# Sulfurtransferase TusE: What Does This Surface Ask of a Binder?

What are we trying to hold? Our target is TusE, a sulfurtransferase from unclassified Bacteroidota, and the chain shown may be one domain of it. TusE proteins take part in a sulfur relay that helps modify transfer RNA. Against it we set a 75-residue minibinder.

Target sequence: MATIELGGKVFEIDGDGFLTDPAVWNDEVATLFAKADGIEEMNDKHWAIVRIIRNNFEEKGNAPMIRMICQETGLKLREIYELFPLGPARGACRVAGLPKPDGCV

Starting binder: PSRQEIIRIVRRFLEIARRNGNRLSPREHEEAKRLLEENGFDDMGVDLDDPEDLILTLEAALDELEMMERRARNQ

Computed backbone of the complex, before any changes:
């Protein structure tokens, strides 16, 4: 078990930096994790991606396929990586409060 | 080809590109493009003739194929 301090709050994370308890996640937590990745302010496109990922996790227990994100947002693959430089797995899924990539995958 | 074999092929292309300045030769580029098109990875707003888009699409395809493979084993 490891921890990270963001915005004066302490979060329990796994060895890859993902939240261990999805129940603590909310919009404020998402913004704190995004800032840690260099995303100072989340725009509407960031939130659209995060909400698609979060909804899919809550409904199906896993992350959506990248193709689904592109189809639902209308964004190009390149635009996803511009919005989340660490990519959909280590970037967007982590900001969305999903468990580590194996749980995402 | 099986999903596992496609994964191996995509990994090989990415390894080749990594050793060569994130680029494939023209022949390798066309082979990778055909593989991606045949497996439905041409619908993410990508231009598979563009070298940067090709590499990004190979990376995305690998992630998705590995995710599908892992989910199949867990069901």

Where on the target does the binder sit? The site mixes helix and loop. Its helices offer nonpolar Ile66, Cys70, Leu77 and Ala89, aromatic Tyr81, and two positive charges, Arg67 and Arg78. Its loops add Asn62, Ala63, Met65, Asp102, Gly103 and Val105.

The starting binder answers with a loop, residues 40 to 50, and a long third helix. Met44, Val46, Leu56 and Ala60 cover Leu77 and its surroundings. Asp50, Glu52 and Asp53 face Arg78, Glu64 pairs with Arg67, and Arg71 reaches Asn62 and Ala63.

Every structure and every outcome here is computed, not measured, so real experiments could tell a different story about binding. We change the binder step by step, always comparing with the working design, the best so far.

## Asp50 to Asn

Asp50, in the binder's loop, forms a salt bridge with the target's Arg78. Asparagine is nearly the same size but carries no charge. What does this substitution do to binding?

Nothing notable; predicted binding holds steady, and the working design stays as it was. Asn50 only grazes Arg78. Perhaps the loss is tolerated because Glu52 and Asp53 still supply negative charge there.

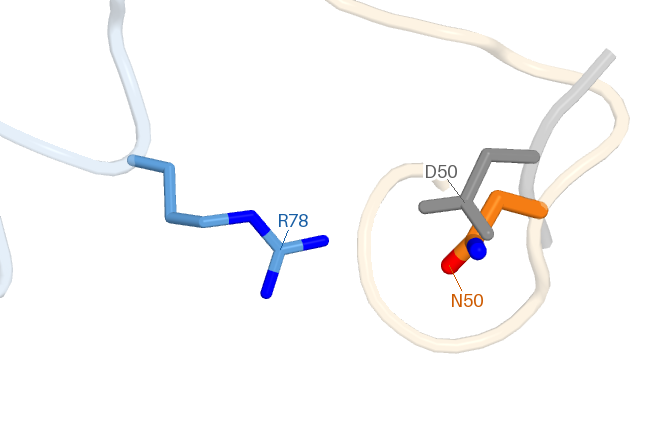
Asp50 to Asn beside the target's Arg78, with the old side chain gray, the new one orange and the target blue. Here and below, any dashes link polar atoms that lie close in one sampled model; a bond that most other predictions lack is treated as absent in the text.

## Glu66 to Ile with Arg70 to Asn

Both positions lie on helix 3. Glu66 has no steady contact with the target, and Arg70 just brushes Asp102. Can the double variant out-bind the working design?

Yes, it is predicted to, and it becomes the new working design. Asn70 now rests against Asp102, while Ile66 still finds no steady partner. The closer polar contact at Asp102 may help, but the two substitutions arrive together, so neither can claim the credit.

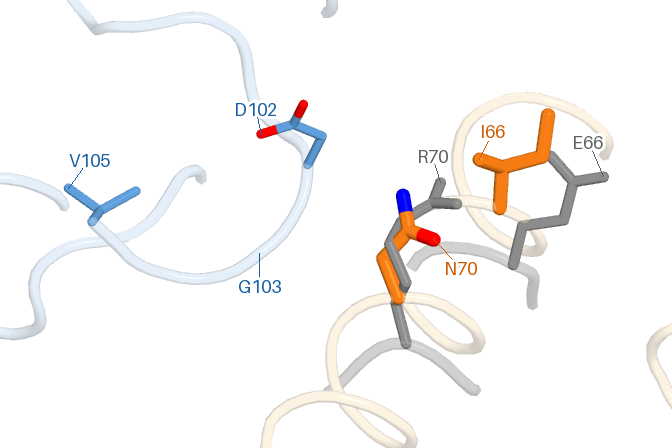
Glu66 to Ile and Arg70 to Asn near the target's Asp102, Gly103 and Val105.

## Leu56 to Val

Leu56, on helix 3, lies against the target's Arg78 and Tyr81. Valine is also nonpolar, but shorter. Would this variant outcompete the working design for the target?

No, the prediction is that it would lose, so leucine stays. Val56 touches Leu77 and Tyr81 but gives up Arg78. The likely reason is size: a smaller side chain covers less of this surface.

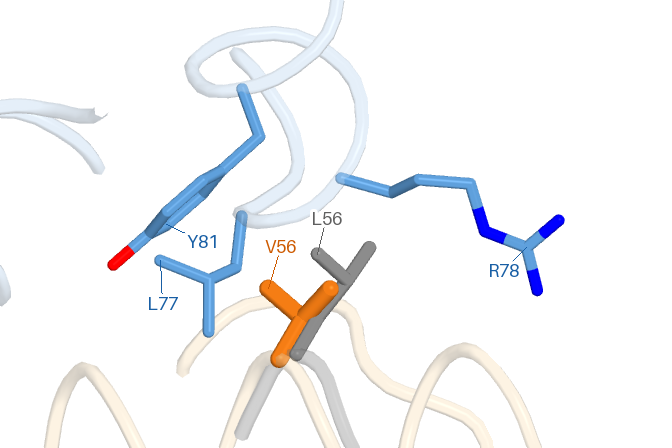
Leu56 to Val near the target's Leu77, Arg78 and Tyr81.

## Val46 to Trp

Val46, in the loop, sits on the target's Leu77. Suppose you are working through a panel of designs and ask me: does a large aromatic here make the binder stick better?

No, it makes predicted binding worse, and we keep valine. Yet Trp46 touches more, reaching Leu77, Arg78 and Tyr81. Look at its neighbors, though: Met44 loses Arg67 and Cys70, and Asp50 loses its salt bridge with Arg78. The bulk of tryptophan probably disturbs the contacts around it.

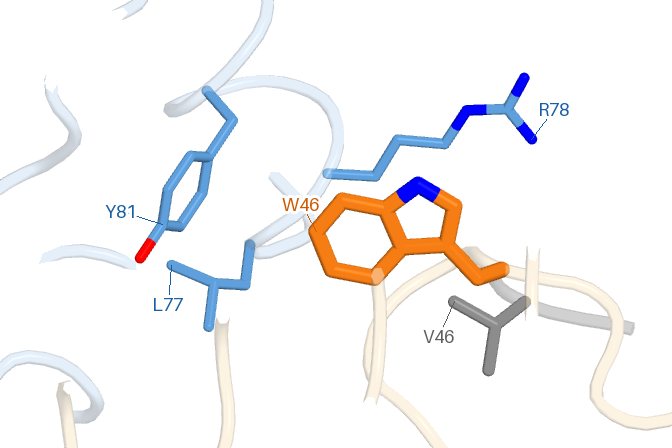
Val46 to Trp near the target's Leu77, Arg78 and Tyr81, with the old binder laid onto the new pose.

## Glu59 to Met

Glu59, on helix 3, makes only slight contact with the target's Tyr81. Here is a claim: the methionine variant is a better binder than the working design. Agree or disagree?

Agree; it is predicted to bind better, and Met59 is carried forward. It lies firmly against Tyr81, and elsewhere Asp43 gains a salt bridge with Arg67. A flexible nonpolar side chain plausibly suits an aromatic ring better than a charged one does.

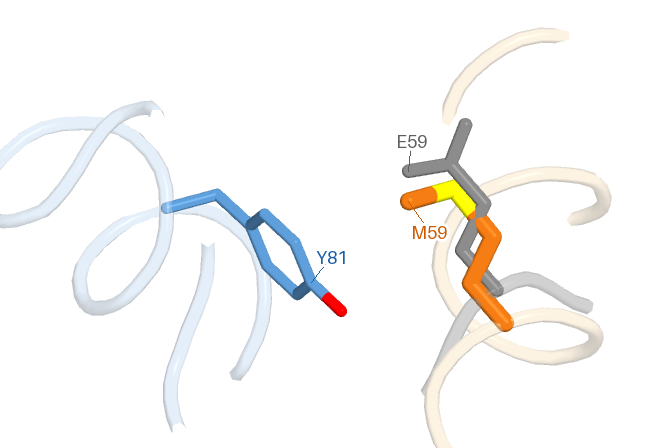
Glu59 to Met beside the target's Tyr81.

## Ala60 to Gln

Ala60, one position along helix 3, nestles against the target's Ile66 and Leu77. Does a longer, polar glutamine enhance binding?

No, it reduces predicted binding, and alanine stays. Gln60 actually gains contacts, touching Pro88 and Tyr81 as well and hydrogen bonding to Tyr81. Meanwhile Asp43 no longer rests on Arg67, nor Met68 on Met65. Perhaps a larger side chain costs more in fit than its new contacts repay.

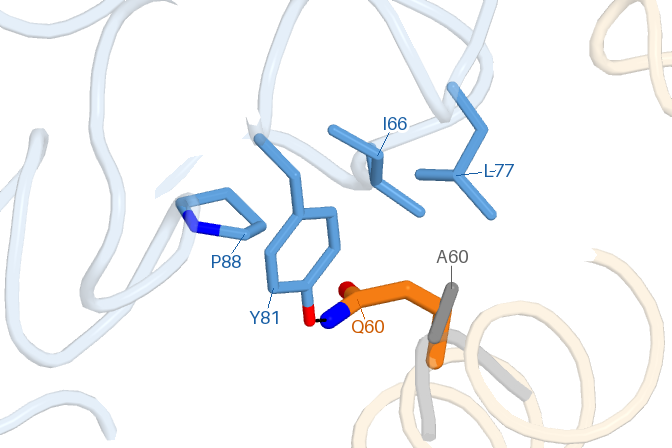
Ala60 to Gln near the target's Ile66, Leu77, Tyr81 and Pro88.

## Asn39 to Asp with Asp43 to Glu

Asn39, at helix 2, hardly meets the target's Arg67, whereas Asp43, in the loop, both touches it and forms a salt bridge with it. What does the paired substitution do to binding?

Nothing notable; binding is predicted to hold steady, and the working design is unchanged. Glu43 loses its hold on the target, while the backbone of Asp39 hydrogen bonds to Arg67. Glu64 also pairs with Arg67, which may be why the loss at 43 costs so little.

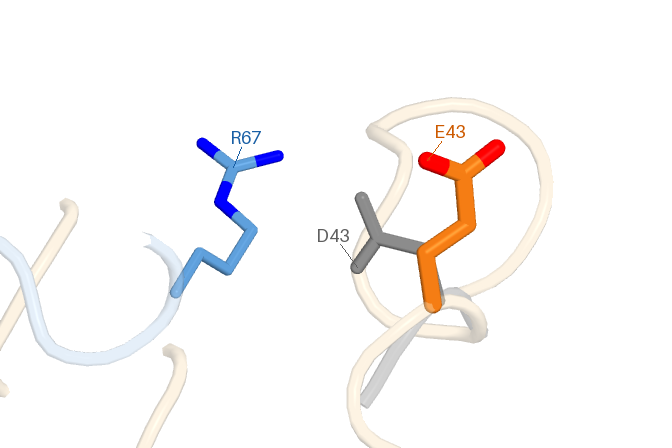
Asp43 to Glu near the target's Arg67.

## Met44 to Ile with Asp50 to Trp

Met44 covers the target's Arg67, Cys70 and Leu77, and shares a backbone-to-backbone hydrogen bond with Leu77. Asp50 has its salt bridge with Arg78. Can this double variant out-bind the working design?

No, it falls far short in the prediction, and both residues stay. Ile44 keeps the backbone bond but loses Cys70; Trp50 scarcely meets Arg78, and Asp43 lets go of Arg67. Lost charge pairing may contribute, though the two substitutions cannot be separated.

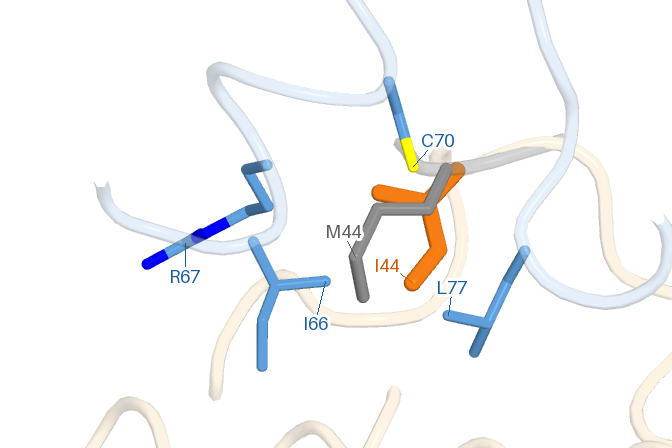
Met44 to Ile near the target's Ile66, Arg67, Cys70 and Leu77.

## Ala60 to Ile

Back to Ala60, still resting on the target's Ile66 and Leu77. This time the larger side chain is nonpolar. Would this variant outcompete the working design?

No, it is predicted to lose, and alanine remains. Ile60 adds contact with Tyr81, but Asp43 loses Arg67 and Leu56 trades Arg78 for Leu77. Since glutamine and isoleucine both do worse, size looks a likelier problem than polarity.

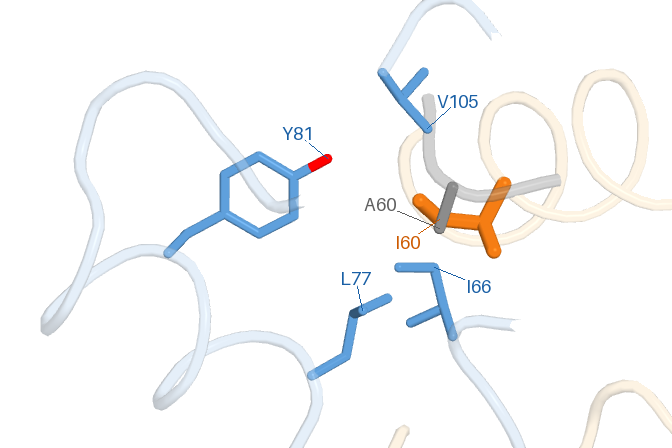
Ala60 to Ile near the target's Ile66, Leu77, Tyr81 and Val105.

## Ile66 to Glu with Asn70 to Arg

In the working design, Ile66 now touches the target's Gly103, and Asn70 packs against Asp102 and hydrogen bonds to its backbone. This variant restores the starting residues at both positions. Does it make the binder stick better?

No, it makes predicted binding worse, so Ile66 and Asn70 stay. Arg70 keeps Asn70's contacts and even adds a salt bridge with Asp102, but Glu66 has no steady contact. Losing the nonpolar touch on Gly103 may matter; the pairing leaves that unproven.

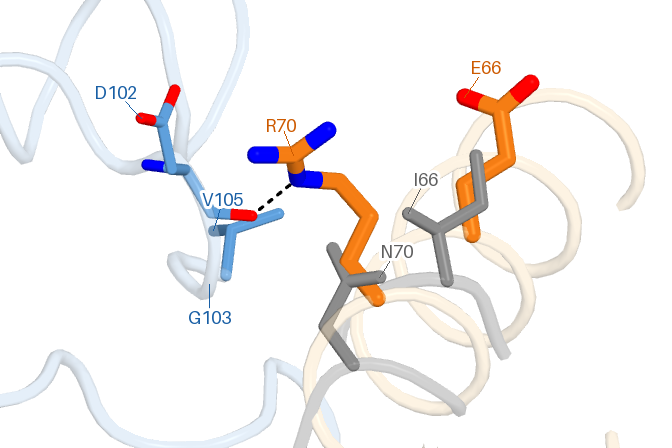
Ile66 to Glu and Asn70 to Arg near the target's Asp102, Gly103 and Val105.

## Phe41 to Arg with Thr57 to Asn

Phe41, in the loop, lightly touches the target's Arg67, and Thr57, on helix 3, lightly touches Leu77. Claim: this variant is a better binder than the working design. Agree or disagree?

Disagree; it is predicted to bind worse, and neither substitution is kept. Arg41 places positive charge close to positive Arg67, a plausible source of repulsion. Gly40 also loses its backbone hydrogen bond to Arg67. Asn57 touches Leu77 as lightly as before, but its share in the result is untested.

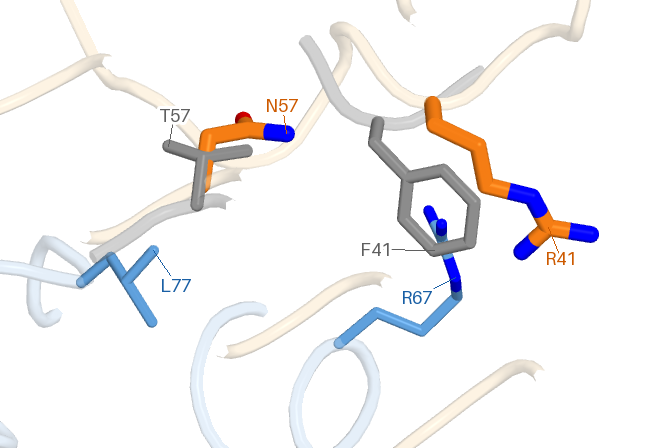
Phe41 to Arg and Thr57 to Asn near the target's Arg67 and Leu77.

## Asp43 to Asn

Now position 43 alone. Asp43 contacts the target's Arg67 and forms a salt bridge with it; asparagine removes the charge. Does the variant enhance binding?

No, predicted binding is essentially unaltered, and the working design keeps aspartate. Asn43 only skims Arg67, while Glu64 gains a hydrogen bond to the backbone of Ile66. As before, Glu64's own charge may be enough for Arg67.

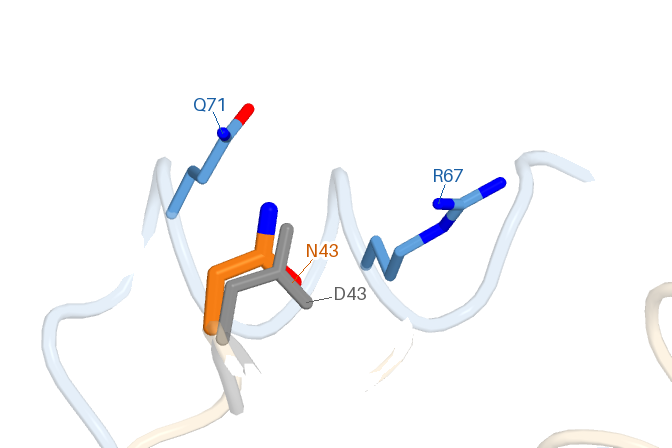
Asp43 to Asn near the target's Arg67 and Gln71.

## Gly40 to Glu with Ala60 to Glu

Gly40 hydrogen bonds to the target's Arg67 through its backbone, and Ala60 rests on Ile66 and Leu77. What does placing glutamate at both positions do to binding?

It weakens predicted binding, and both originals stay. Glu40 keeps the backbone bond. Glu60 reaches Tyr81 and Pro88 and hydrogen bonds to Tyr81, yet Leu56 loses Arg78. The result fits the idea that position 60 dislikes bulk, although Glu40 could share the blame.

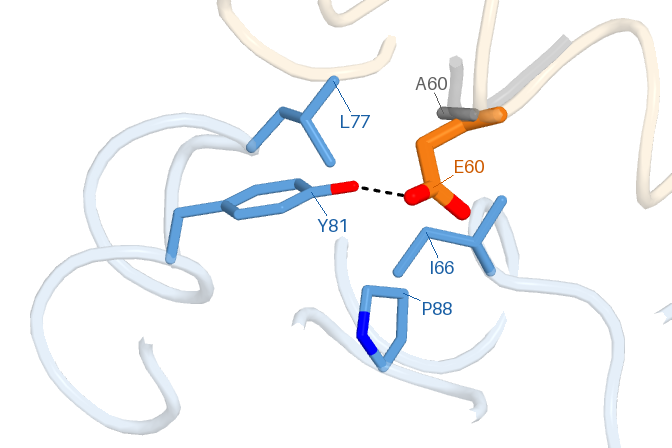
Ala60 to Glu near the target's Ile66, Leu77, Tyr81 and Pro88.

## Met59 to Glu with Arg71 to Gly

Met59 lies on the target's Tyr81. Arg71, near the end of helix 3, touches Asn62, hydrogen bonds to the backbone of Ala63 and forms a salt bridge with Asp102. Can a variant without either side chain out-bind the working design?

No, it falls far short by prediction, and both stay. Glu59 barely reaches Tyr81, and Gly71 holds nothing steadily. Glycine has no side chain to replace arginine's charge and reach, a likely part of the loss, but the pair hides each share.

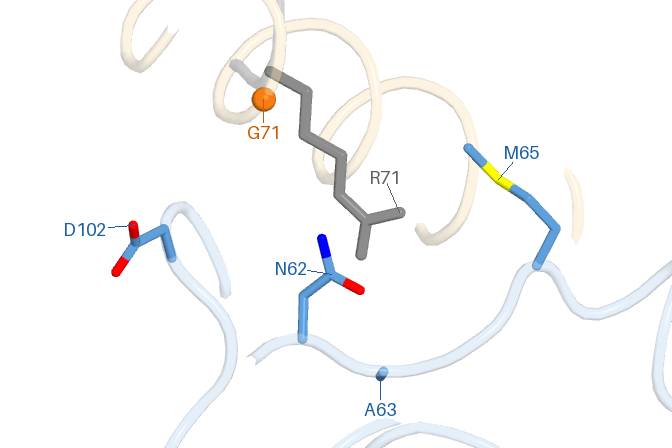
Arg71 to Gly near the target's Asn62, Ala63, Met65 and Asp102.

## Ile66 to Val

Ile66 touches the target's Gly103. Valine is slightly smaller and equally nonpolar. Would this variant outcompete the working design?

Plausibly not; the two look evenly matched in the prediction, and isoleucine stays. Val66 keeps the contact with Gly103, and nearby Leu62 settles on Val105. Similar shape and polarity probably explain the similar result.

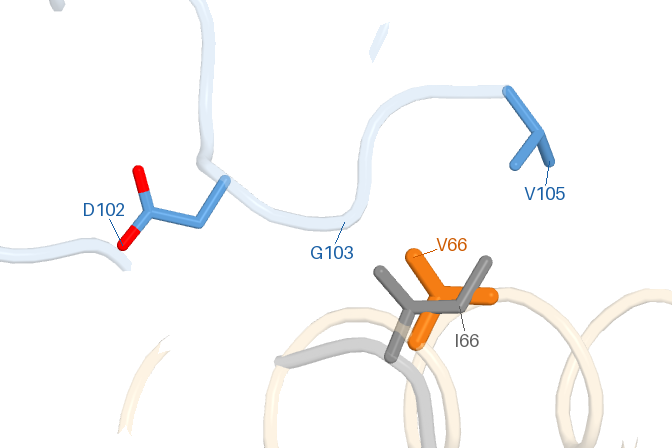
Ile66 to Val near the target's Asp102, Gly103 and Val105.

## Gly45 to Ala with Glu52 to Ser

Gly45, in the loop, scarcely meets the target's Lys76. Glu52, at the start of helix 3, packs against Arg78 and forms a salt bridge with it. Does this double variant make the binder stick better?

No, it makes predicted binding far worse, and neither change is kept. Ser52 still hydrogen bonds to Arg78 but has no charge to offer. Met44 also loses Cys70 and Leu77. The missing charge is a reasonable suspect, but Ala45 may contribute too.

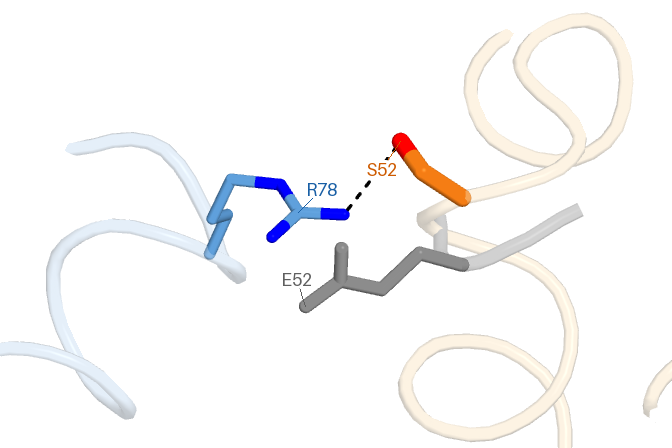
Glu52 to Ser beside the target's Arg78.

## Arg71 to Gln

Here Arg71 changes alone, with its contacts to the target's Asn62, Ala63 and Asp102 at stake. Claim: glutamine, polar but uncharged, makes a better binder. Agree or disagree?

Disagree; it is predicted to bind worse, so arginine stays. Gln71 merely grazes Asn62 and Ala63, and the salt bridge with Asp102 is gone. Positive charge opposite Asp102 seems useful here.

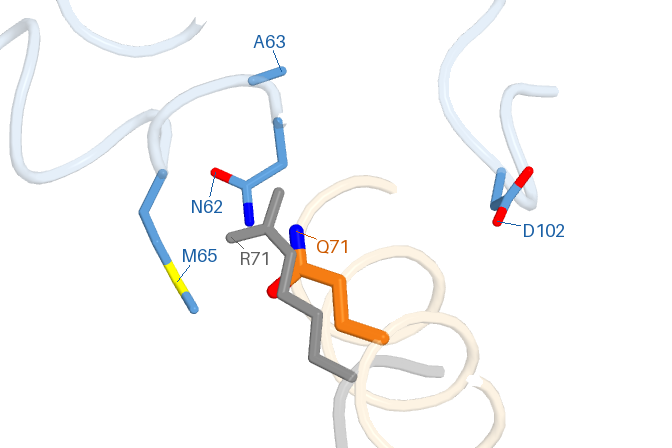
Arg71 to Gln near the target's Asn62, Ala63, Met65 and Asp102.

## Glu64 to Val

Glu64, midway along helix 3, touches the target's Met65 and Arg67 and forms a salt bridge with Arg67. Does a nonpolar valine enhance binding?

No, it reduces predicted binding, and glutamate stays. The whole pose shifts: Val64 meets Val105, while Met44 loses Cys70 and Leu77, and Ile66 loses Gly103. Removing the negative charge facing Arg67 probably weakens an anchor.

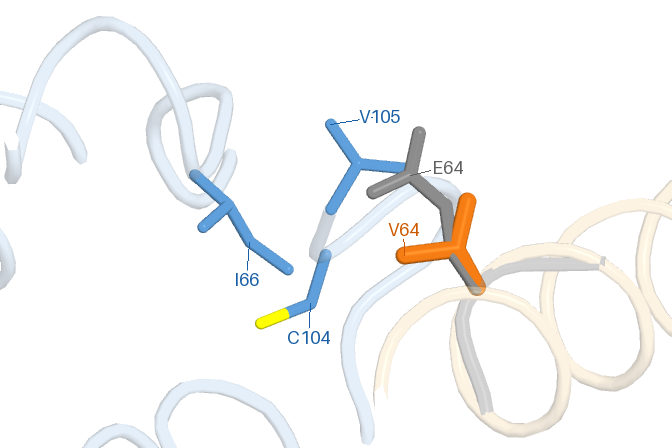
Glu64 to Val near the target's Ile66, Cys104 and Val105, with the old binder laid onto the new pose.

## Asp63 to Glu

Asp63, on helix 3, makes only light contact with the target's Ala89 and Gly103. Glutamate keeps the charge and adds length. What does this substitution do to binding?

It strengthens predicted binding, and Glu63 joins the working design. It lightly touches Ile66, Pro88, Ala89, Gly103 and Val105, and Leu62 now packs against Val105. Longer reach may help, though such light contacts do not fully explain the gain.

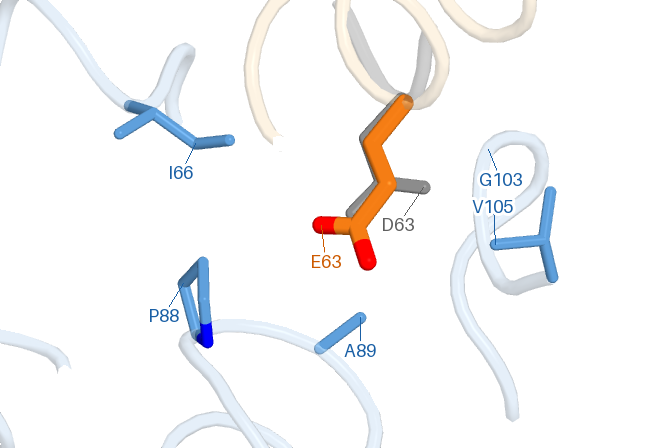
Asp63 to Glu near the target's Ile66, Pro88, Ala89, Gly103 and Val105.

## What does this target want from a binder?

The last working design is the overall best, predicted to bind far better than the start. It differs by four substitutions: Glu59 to Met, Asp63 to Glu, Glu66 to Ile and Arg70 to Asn.

Final binder: PSRQEIIRIVRRFLEIARRNGNRLSPREHEEAKRLLEENGFDDMGVDLDDPEDLILTLMAALEELIMMENRARNQ

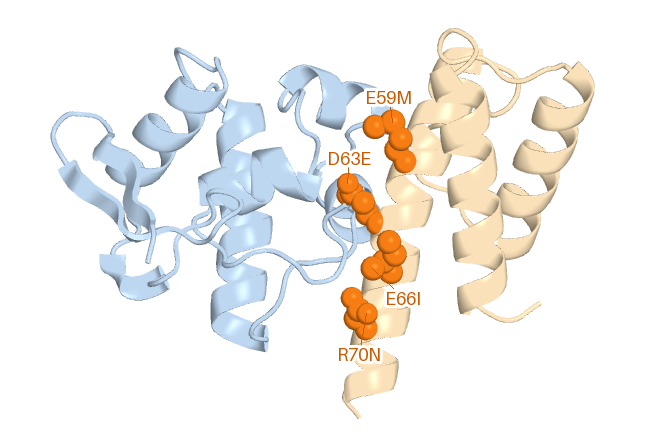
The whole final complex, target pale blue and binder pale orange, with the side chains that differ from the start as orange spheres.

So what do the predictions favor? First, negative charge facing the target's two arginines. Glu64 matters opposite Arg67, while Asp43 can lose its charge at little cost. Opposite Arg78, Asp50 tolerates asparagine; Glu52 looks more important, though it was changed only alongside Gly45. Positive charge at 41 is best avoided, with the caveat that Thr57 changed too.

Second, nonpolar side chains of the right size over Leu77 and Tyr81. Leucine beats valine at 56, and valine beats tryptophan at 46. Methionine beats glutamate at 59. Position 60 favors small alanine: glutamine and isoleucine each do worse alone, and glutamate does worse alongside a change at 40. More contacts do not guarantee a better prediction.

Third, a matched end to helix 3. Arg71 should keep its positive charge near Asp102. Position 66 accepts isoleucine or valine, and isoleucine with Asn70 beats glutamate with Arg70, though only as a pair. At 63, glutamate is favored over the shorter aspartate.